User: The target is a helix-turn-helix domain-containing protein from Francisella: MKSKTQMILEHLQRGDTLSTWEAIQLYKSTRLPAVVKVLSNRGYQIENISPSKNRFGVYRLIKSKNNQTQH

The starting binder is a nanobody: EVQLVESGGGTVQPGGSLRLSCEVSGTDIRINTMGWDRQAPGKQRELVATISRRGRTAYADSVKGRFAISRDKDKNTVYLEMNNLKPEDTAVYYCDVLIRDLRSGRYTFSWGQGTQVTVSS

Modelled complex:
């Protein structure tokens, strides 16, 4: 069974951005920034690209040098 | 720069339908997530629906099953089909897009002027 953290990681790995609002609607995750922190501690490079400090966060995965370099 | 033109609003009876459209134009941009917000009198502006660049949709609980967002894969146009409209859907609806400037790599939110939707008997 996939956790909310794993579903969010897979969303980001597909190359889509994910907002805090969307995480609630799609994954029932009310704590996207906390999930991002967990994933960052695991070595994923995730940035908040939101252009507005007064709006919700928008996150994307920055390509890590080690995780998807092999086929 | 970026221009957004919304259309399709109007007045309908409860149970009626409307289709909103928003066309986004600009140079050296990539349209990321597109969506619709609404703001009713005396209420905070709220997101209603989004569609990602790759086509993933998300909806507020209050509209699930009644509203459908879509985008033209080859054009910068987003649609909101609104069915079974209720008086509580009365609001100004705004096209709301996340734009990437291809020259700088920076993101911005951009909104249209809004289109009025009124549901009344």
């Amino acid at each position: 069974m996939k956790s909310k953290t794993q579903m969010i990681l897979e969303h980001l790995q597909r190359g889509d951005t994910l907002s805090t609002w969307e995480a609630i609607q799609l994954y029932k995750s009310t704590r996207l920034p906390a999930v991002v922190k967990v994933l960052s501690n695991r070595g994923y490079q995730i940035e908040n690209i939101s252009p507005s400090k007064n709006r919700f966060g928008v996150y994307r995965l920055i390509k890590s040098k080690n995780n998807q370099t092999q086929h | 720069e970026v221009q957004l033109v919304e259309s399709g609003g109007g007045t309908v009876q409860p149970g009626g339908s409307l289709r909103l459209s928003c066309e986004v134009s600009g140079t050296d941009i990539r349209i990321n997530t597109m969506g619709w917000d609404r703001q009713a009198p005396g209420k905070q502006r709220e997101l209603v629906a989004t569609i990602s660049r790759r086509g993933r949709t998300a909806y507020a609980d209050s509209v699930k099953g009644r509203f459908a967002i879509s985008r033209d894969k080859d054009k910068n146009t987003v649609y909101l089909e609104m069915n079974n409209l209720k008086p509580e859907d009365t609001a100004v609806y705004y096209c709301d897009v996340l734009i990437r400037d291809l020259r700088s790599g920076r993101y911005t939110f951009s909104w249209g002027q809004g289109t009025q939707v009124t549901v009344s008997s």

Where does it sit?

Model: The site spans the target's helical residues R14, W21, E22, Q25 and L26, loop residues including D16, T17, I49, P51, R55 and F56, and R60 on a strand. Numbering is sequential along each chain, with no antibody scheme. Structures and binding changes alike are computed rather than measured, with outcomes reflecting how a model rates each variant's interface.

User: What does R54→W do in the binder's CDR2?

Model: R54 hydrogen-bonds to the backbone of target R14 and rests against target D16. Predicted binding is greatly reduced relative to the starting design. The mutant has no reliable pose, but a bulky ring may fit poorly beside this polar loop.

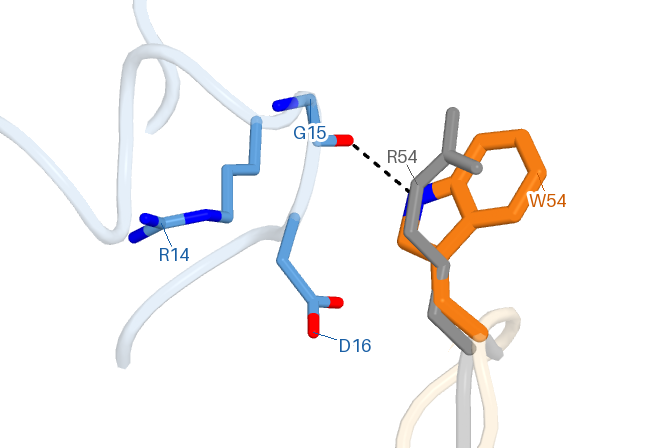
R54→W, with the old side chain gray, the new one orange, and target R14, G15 and D16 blue. In every panel, a dashed line is a polar contact in that particular model; the discussion ignores those that don't recur across predictions.

User: And R56→T?

Model: R56, also in CDR2, lies against target L26 and close to target R14. Predicted affinity is higher, and this mutant becomes the current lead. Threonine keeps the L26 contact while removing a positive charge near R14, which probably relieves repulsion.

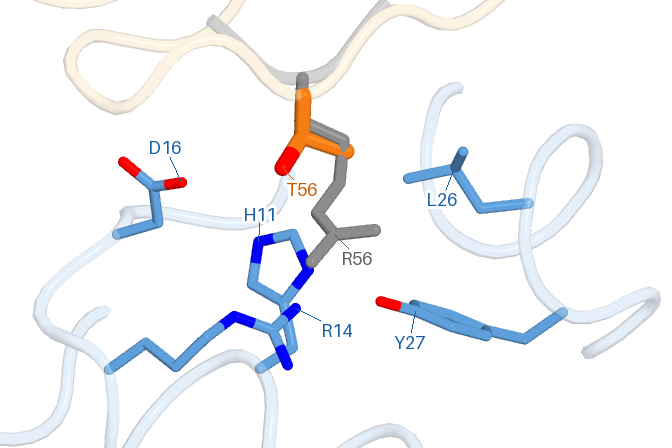
R56→T beside target R14, D16 and L26.

User: What about R103→P?

Model: R103, in CDR3, makes no consistent contact with the target. Predicted binding is essentially unchanged, so the substitution is not kept. Proline makes none either, which likely explains the indifference.

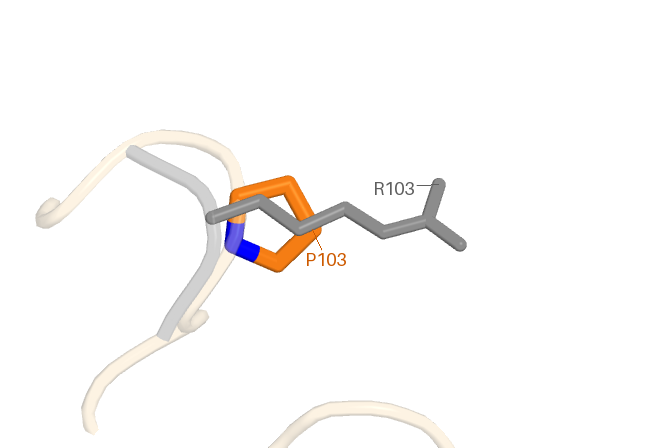
R103→P, with no target residue near enough to draw.

User: How does R53→T + T57→Y fare?

Model: Both are in CDR2, where R53 grazes target G15 and D16, and T57 grazes target L26. The mutant is a much poorer predicted binder than the current lead. It cannot be placed with confidence, and such light contacts do not explain the loss.

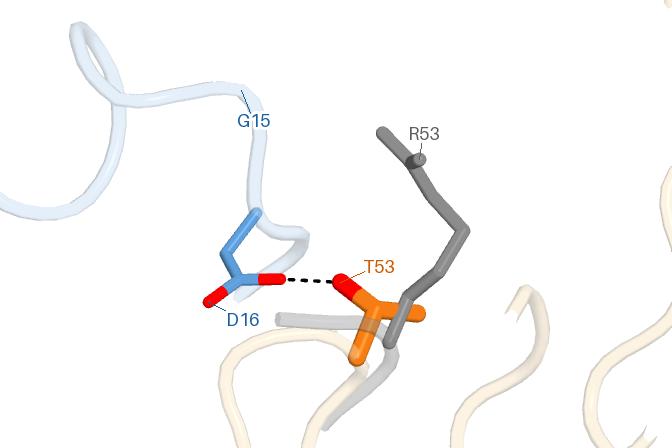
R53→T beside target G15 and D16.

User: What happens with L98→S?

Model: L98, in CDR3, sits against target P51. The predicted effect is strongly negative. No dependable pose emerges, but small, polar serine probably cannot replace leucine's hydrophobic contact with the proline ring.

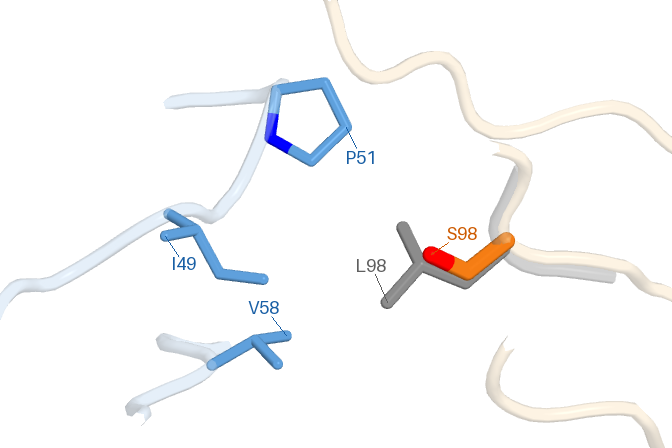
L98→S laid onto the earlier design's pose, with target I49, P51 and V58.

User: And N32→Q + T33→D + I99→V?

Model: In CDR1, N32 and T33 both hydrogen-bond to target T17, while I99 in CDR3 has no stable target contact. Predicted affinity is far lower. The pose is uncertain, so disrupted bonding to T17 is only a plausible cause, and no single substitution can be blamed.

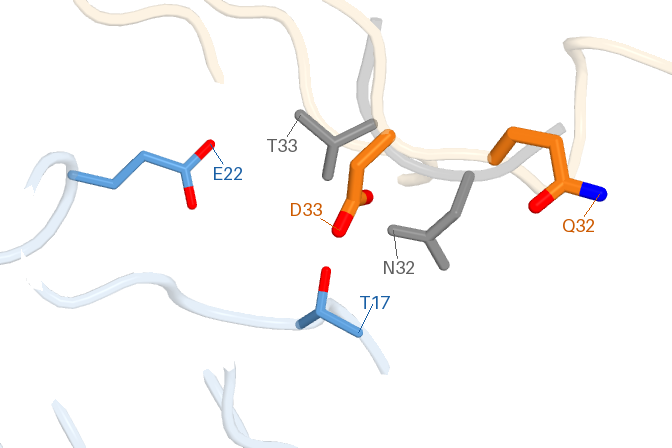
T33→D and N32→Q laid onto the earlier design's pose, with target T17 and E22.

User: What about N32→F + S52→D + T56→N?

Model: N32 hydrogen-bonds to target T17, S52 in CDR2 hydrogen-bonds to target D16, and T56 leans on target L26. This mutant is predicted to bind much worse. F32 only brushes T17, N56 only brushes D16, and binder R54 loses a backbone hydrogen bond to D16. D52 puts a negative charge beside that same aspartate, so repulsion is a likely contributor.

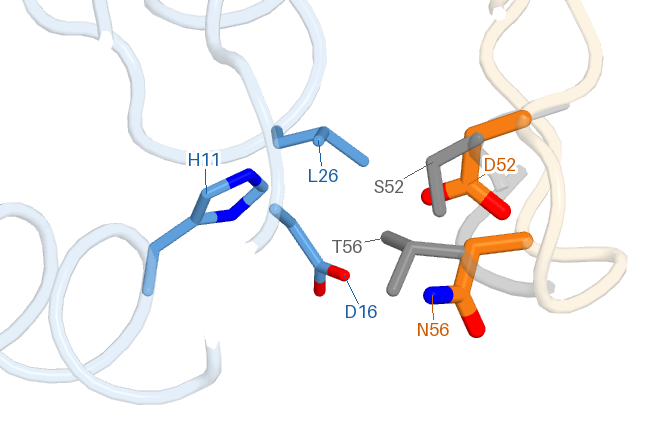
T56→N and S52→D near target H11, D16 and L26.

User: What does N32→P + T50→L do?

Model: N32 bonds to target T17, and T50 in CDR2 touches target W21 and hydrogen-bonds to target E22. Predicted binding is sharply reduced. There is no trustworthy pose, but neither new side chain can form hydrogen bonds, so either could cost a polar anchor.

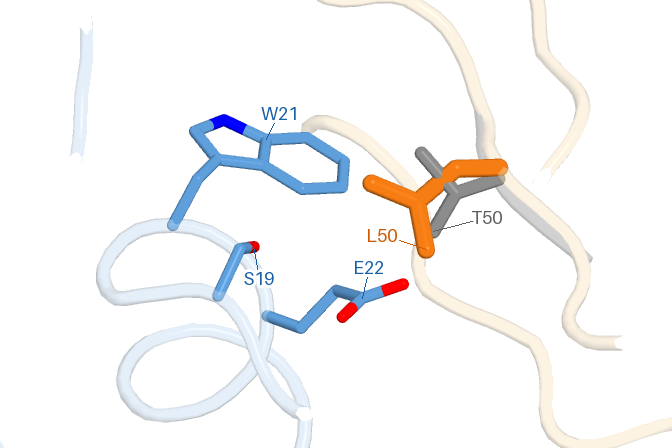
T50→L laid onto the earlier design's pose, with target S19, W21 and E22.

User: And T33→K + L98→S + F109→Y?

Model: T33 bonds to target T17, L98 meets target P51, and F109 in CDR3 covers target P51, S52, R55 and F56. Predicted affinity is much lower. K33 bonds to T17 and forms a salt bridge with target E22, but S98 loses steady contact and Y109 keeps only P51. Binder R54 also loses its backbone bond to target D16, and binder A58 its contact with target Q25. L98→S is damaging alone and may suffice to explain this, despite the new salt bridge.

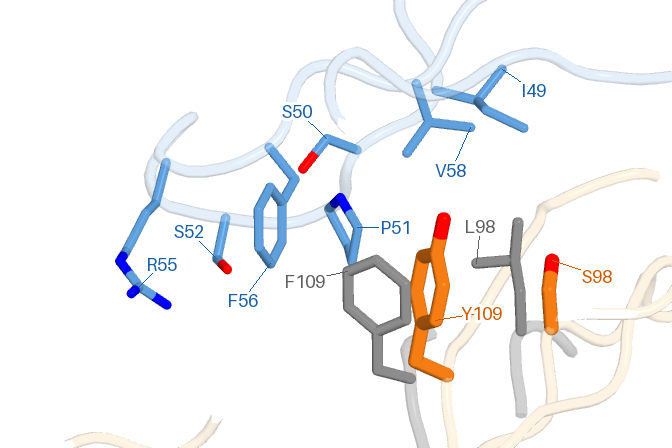
F109→Y and L98→S near target I49, P51, S52, R55 and F56.

User: How does Y59→K + D96→W fare?

Model: Y59 in CDR2 skims target W21 and Q25, and D96 in CDR3 forms a salt bridge with target R55. The predicted effect is neutral, so the current lead stands. K59 skims the same residues, and W96 lies against R55. Binder S52 gains packing against target D16, while binder N32 loses its bond to target T17. The salt bridge from position 96 appears replaceable.

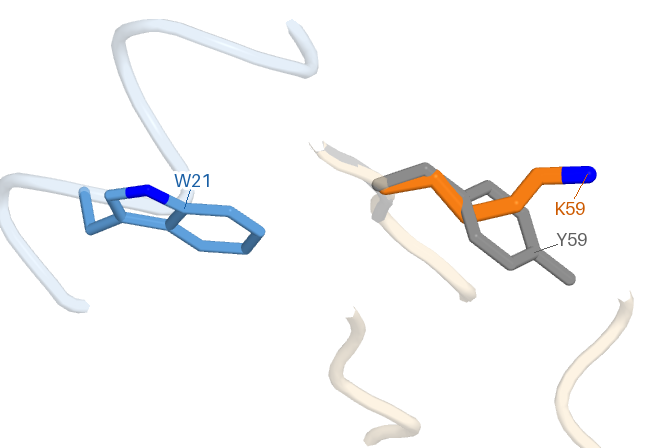
Y59→K beside target W21.

User: What about N32→D + D96→N + F109→Y?

Model: N32 bonds to target T17, D96 pairs with target R55, and F109 covers target P51, S52, R55 and F56. Predicted binding is improved, and all three substitutions join R56→T in the current lead. Their own contacts thin out: D32 grazes T17, N96 grazes R55, and Y109 rests on P51. Elsewhere, binder S52 now packs against target D16, and binder L98 against target T17. The gain may come from the interface settling differently, and no substitution earns the credit alone.

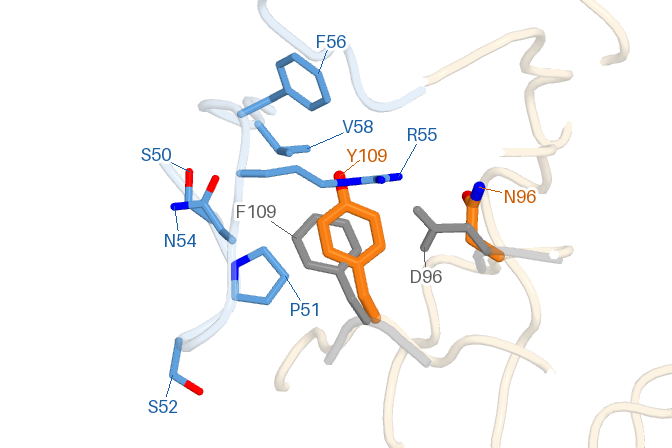
F109→Y and D96→N near target P51, S52, R55 and F56.

User: What happens with S52→D + R54→G?

Model: S52 touches and hydrogen-bonds to target D16, while R54 lies along target R14 and D16, with a backbone bond to the latter. The mutant is a far poorer predicted binder than the current lead. Its pose is unresolved, but an aspartate facing D16 is again a reasonable suspect.

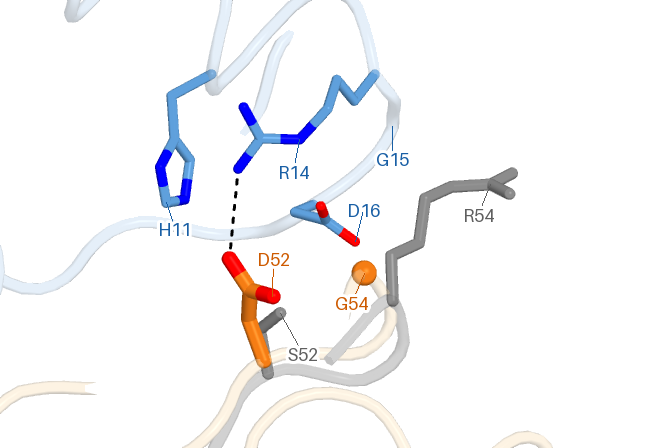
R54→G and S52→D near target R14, G15 and D16.

User: And Y109→L?

Model: Y109 rests on target P51. Predicted affinity is about the same, and tyrosine stays. Leucine also reaches P51, suggesting that this contact needs hydrophobic surface more than an aromatic ring.

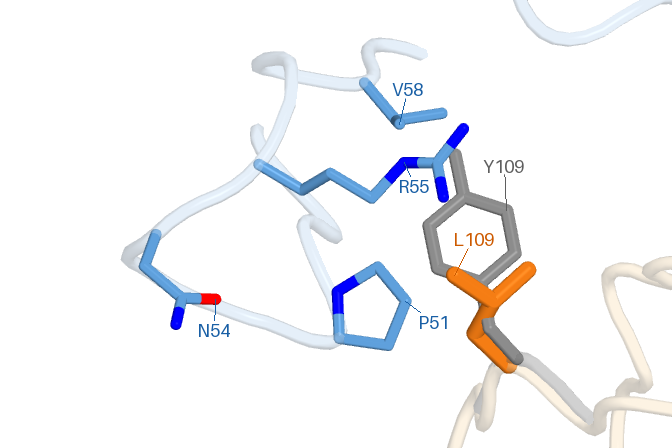
Y109→L beside target P51, N54, R55 and V58.

User: What does S52→Q + R54→Y + A58→G do?

Model: S52 and R54 both bond to target D16, R54 also touches target R14, and A58 in CDR2 nestles against target W21, Q25 and L26. The predicted effect is heavily negative. Q52 still touches D16 but bonds instead to target E22 and the backbone of target T17. Y54 keeps only packing against D16, G58 scarcely reaches W21, and binder T50 loses packing against E22. Losing the D16 bonds and alanine's snug methyl group could both matter.

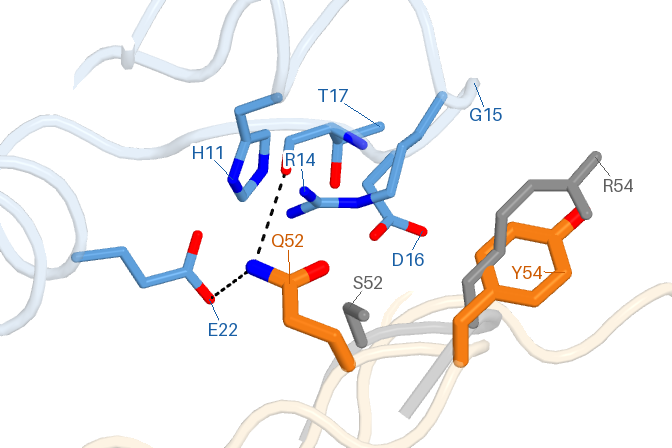
S52→Q and R54→Y near target R14, D16, T17 and E22.

User: And R54→Y by itself?

Model: R54 lies along target R14 and D16 and makes a backbone bond to D16. The mutant is predicted to bind far worse. It has no reliable pose, as with tryptophan, which strengthens the inference that this position does not accommodate large aromatic rings.

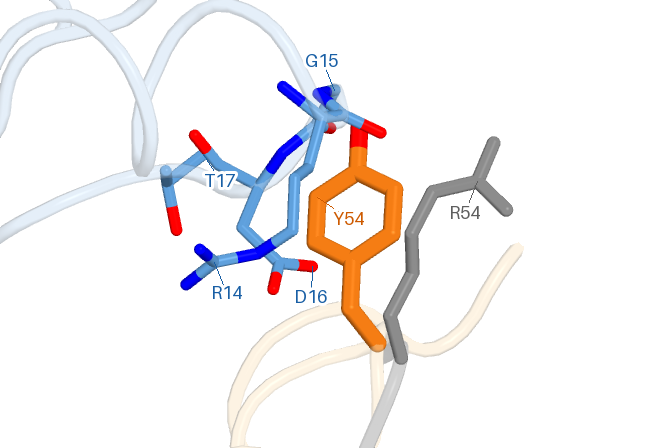
R54→Y laid onto the earlier design's pose, with target R14, G15, D16 and T17.

User: What about T33→F + R54→Y + T57→I?

Model: T33 bonds to target T17, R54 engages target R14 and D16, and T57 grazes target L26. Predicted binding is greatly reduced. F33 trades its bond for contact with target F56, Y54 merely rests on D16, and I57 still grazes L26. Binder T50 loses its hold on target E22, and binder S52 its packing against D16. R54→Y could account for the drop, leaving the others' share unknown.

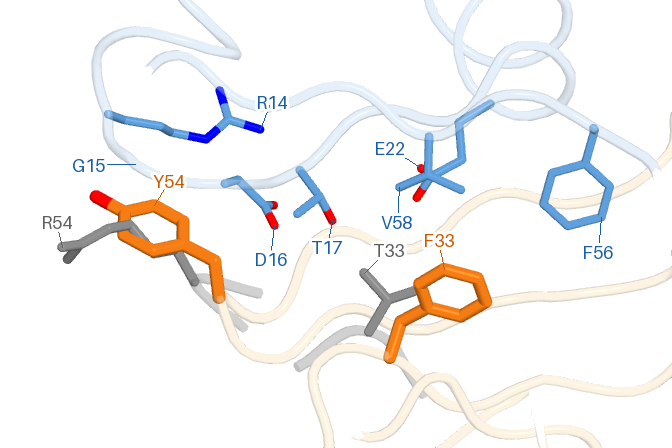
R54→Y and T33→F near target R14, D16, T17, E22 and F56.

User: How does R54→G + Y59→M fare?

Model: R54 contacts target R14 and D16, and Y59 skims target W21 and Q25. Predicted binding is roughly unchanged, and neither substitution is carried forward. G54 preserves the backbone bond to D16, and M59 skims the same pair as tyrosine. The backbone at 54 thus seems more important than the arginine side chain, which also points to S52→D as the problem in S52→D + R54→G.

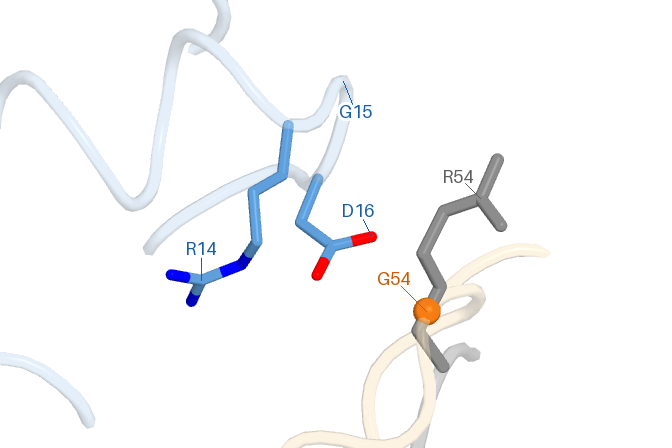
R54→G beside target R14, G15 and D16.

User: And R53→S + T57→I + Y109→W?

Model: In the current lead, R53 hydrogen-bonds to the backbone of target G15, T57 grazes target L26, and Y109 rests on target P51. Predicted affinity is lower. S53 only brushes target D16, I57 still grazes L26, and W109 touches target P51 and N54. Binder D32 and T56 gain bonds to target T17 and D16 respectively, but binder S52 and W111 lose packing against target D16 and R55. Those losses and the missing G15 bond may outweigh the gains.

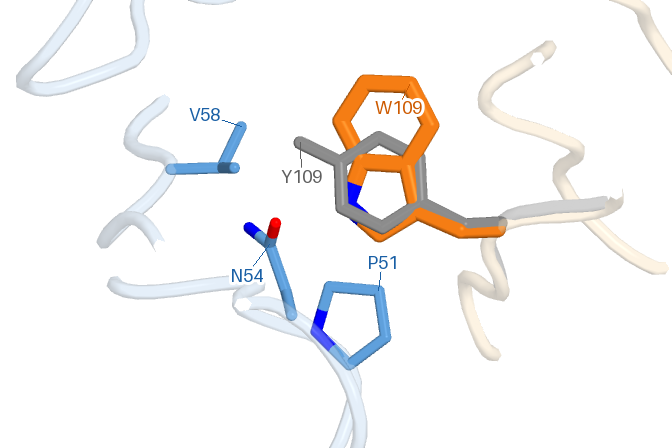
Y109→W beside target P51, N54 and V58.

User: What happens with S52→T + Y107→W?

Model: S52 touches and bonds to target D16, and Y107 in CDR3 lies against target I49 and R60. This mutant is a better predicted binder and becomes the current lead. T52 keeps serine's contacts, W107 keeps tyrosine's while also reaching target T17, and binder D32 gains a hydrogen bond to T17. A retained hydroxyl and a broader ring plausibly suit these spots, though their effects cannot be separated.

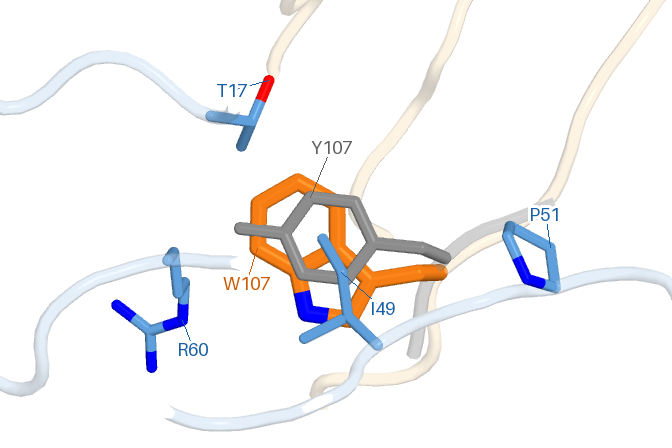
Y107→W beside target T17, I49, P51 and R60.

User: Which design comes out best overall?

Model: The one carrying N32→D + S52→T + R56→T + D96→N + Y107→W + F109→Y. It has a confidently modelled interface and is predicted to bind far better than the starting design.

Its sequence is: EVQLVESGGGTVQPGGSLRLSCEVSGTDIRIDTMGWDRQAPGKQRELVATITRRGTTAYADSVKGRFAISRDKDKNTVYLEMNNLKPEDTAVYYCNVLIRDLRSGRWTYSWGQGTQVTVSS

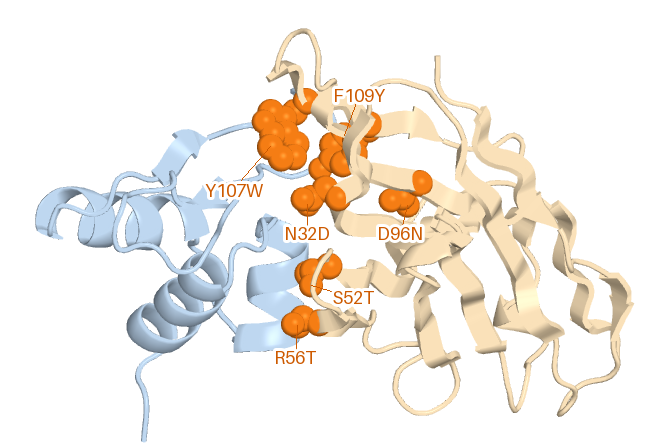
The whole final complex, with the target pale blue, the binder pale orange, and side chains that differ from the start as orange spheres.

User: What does this target want from a binder?

Model: Around target D16, T17 and E22, the predictions favor small hydrogen-bonding side chains, namely binder D32, T33, T50 and T52, although the evidence comes from combined substitutions. Binder position 54 appears to need its backbone bond to D16, which arginine and glycine both allow. Against target L26 and W21, the favored design sets uncharged T56 and compact A58.

In CDR3, the predictions favor hydrophobic cover for target I49 and P51: leucine at 98, a broad aromatic at 107, and tyrosine or leucine at 109. The binder's framework also contributes modelled contacts that no mutant tests, with L47 against target W21 and F56, and D37 and W111 engaging target R55. Binder positions 59, 96 and 103 look tolerant.

The predictions argue most directly against large aromatics at binder position 54, serine at 98, and arginine at 56, near target R14. With less certainty, they also disfavor a negative charge at 52, facing target D16, and replacing the threonines at 33 and 50.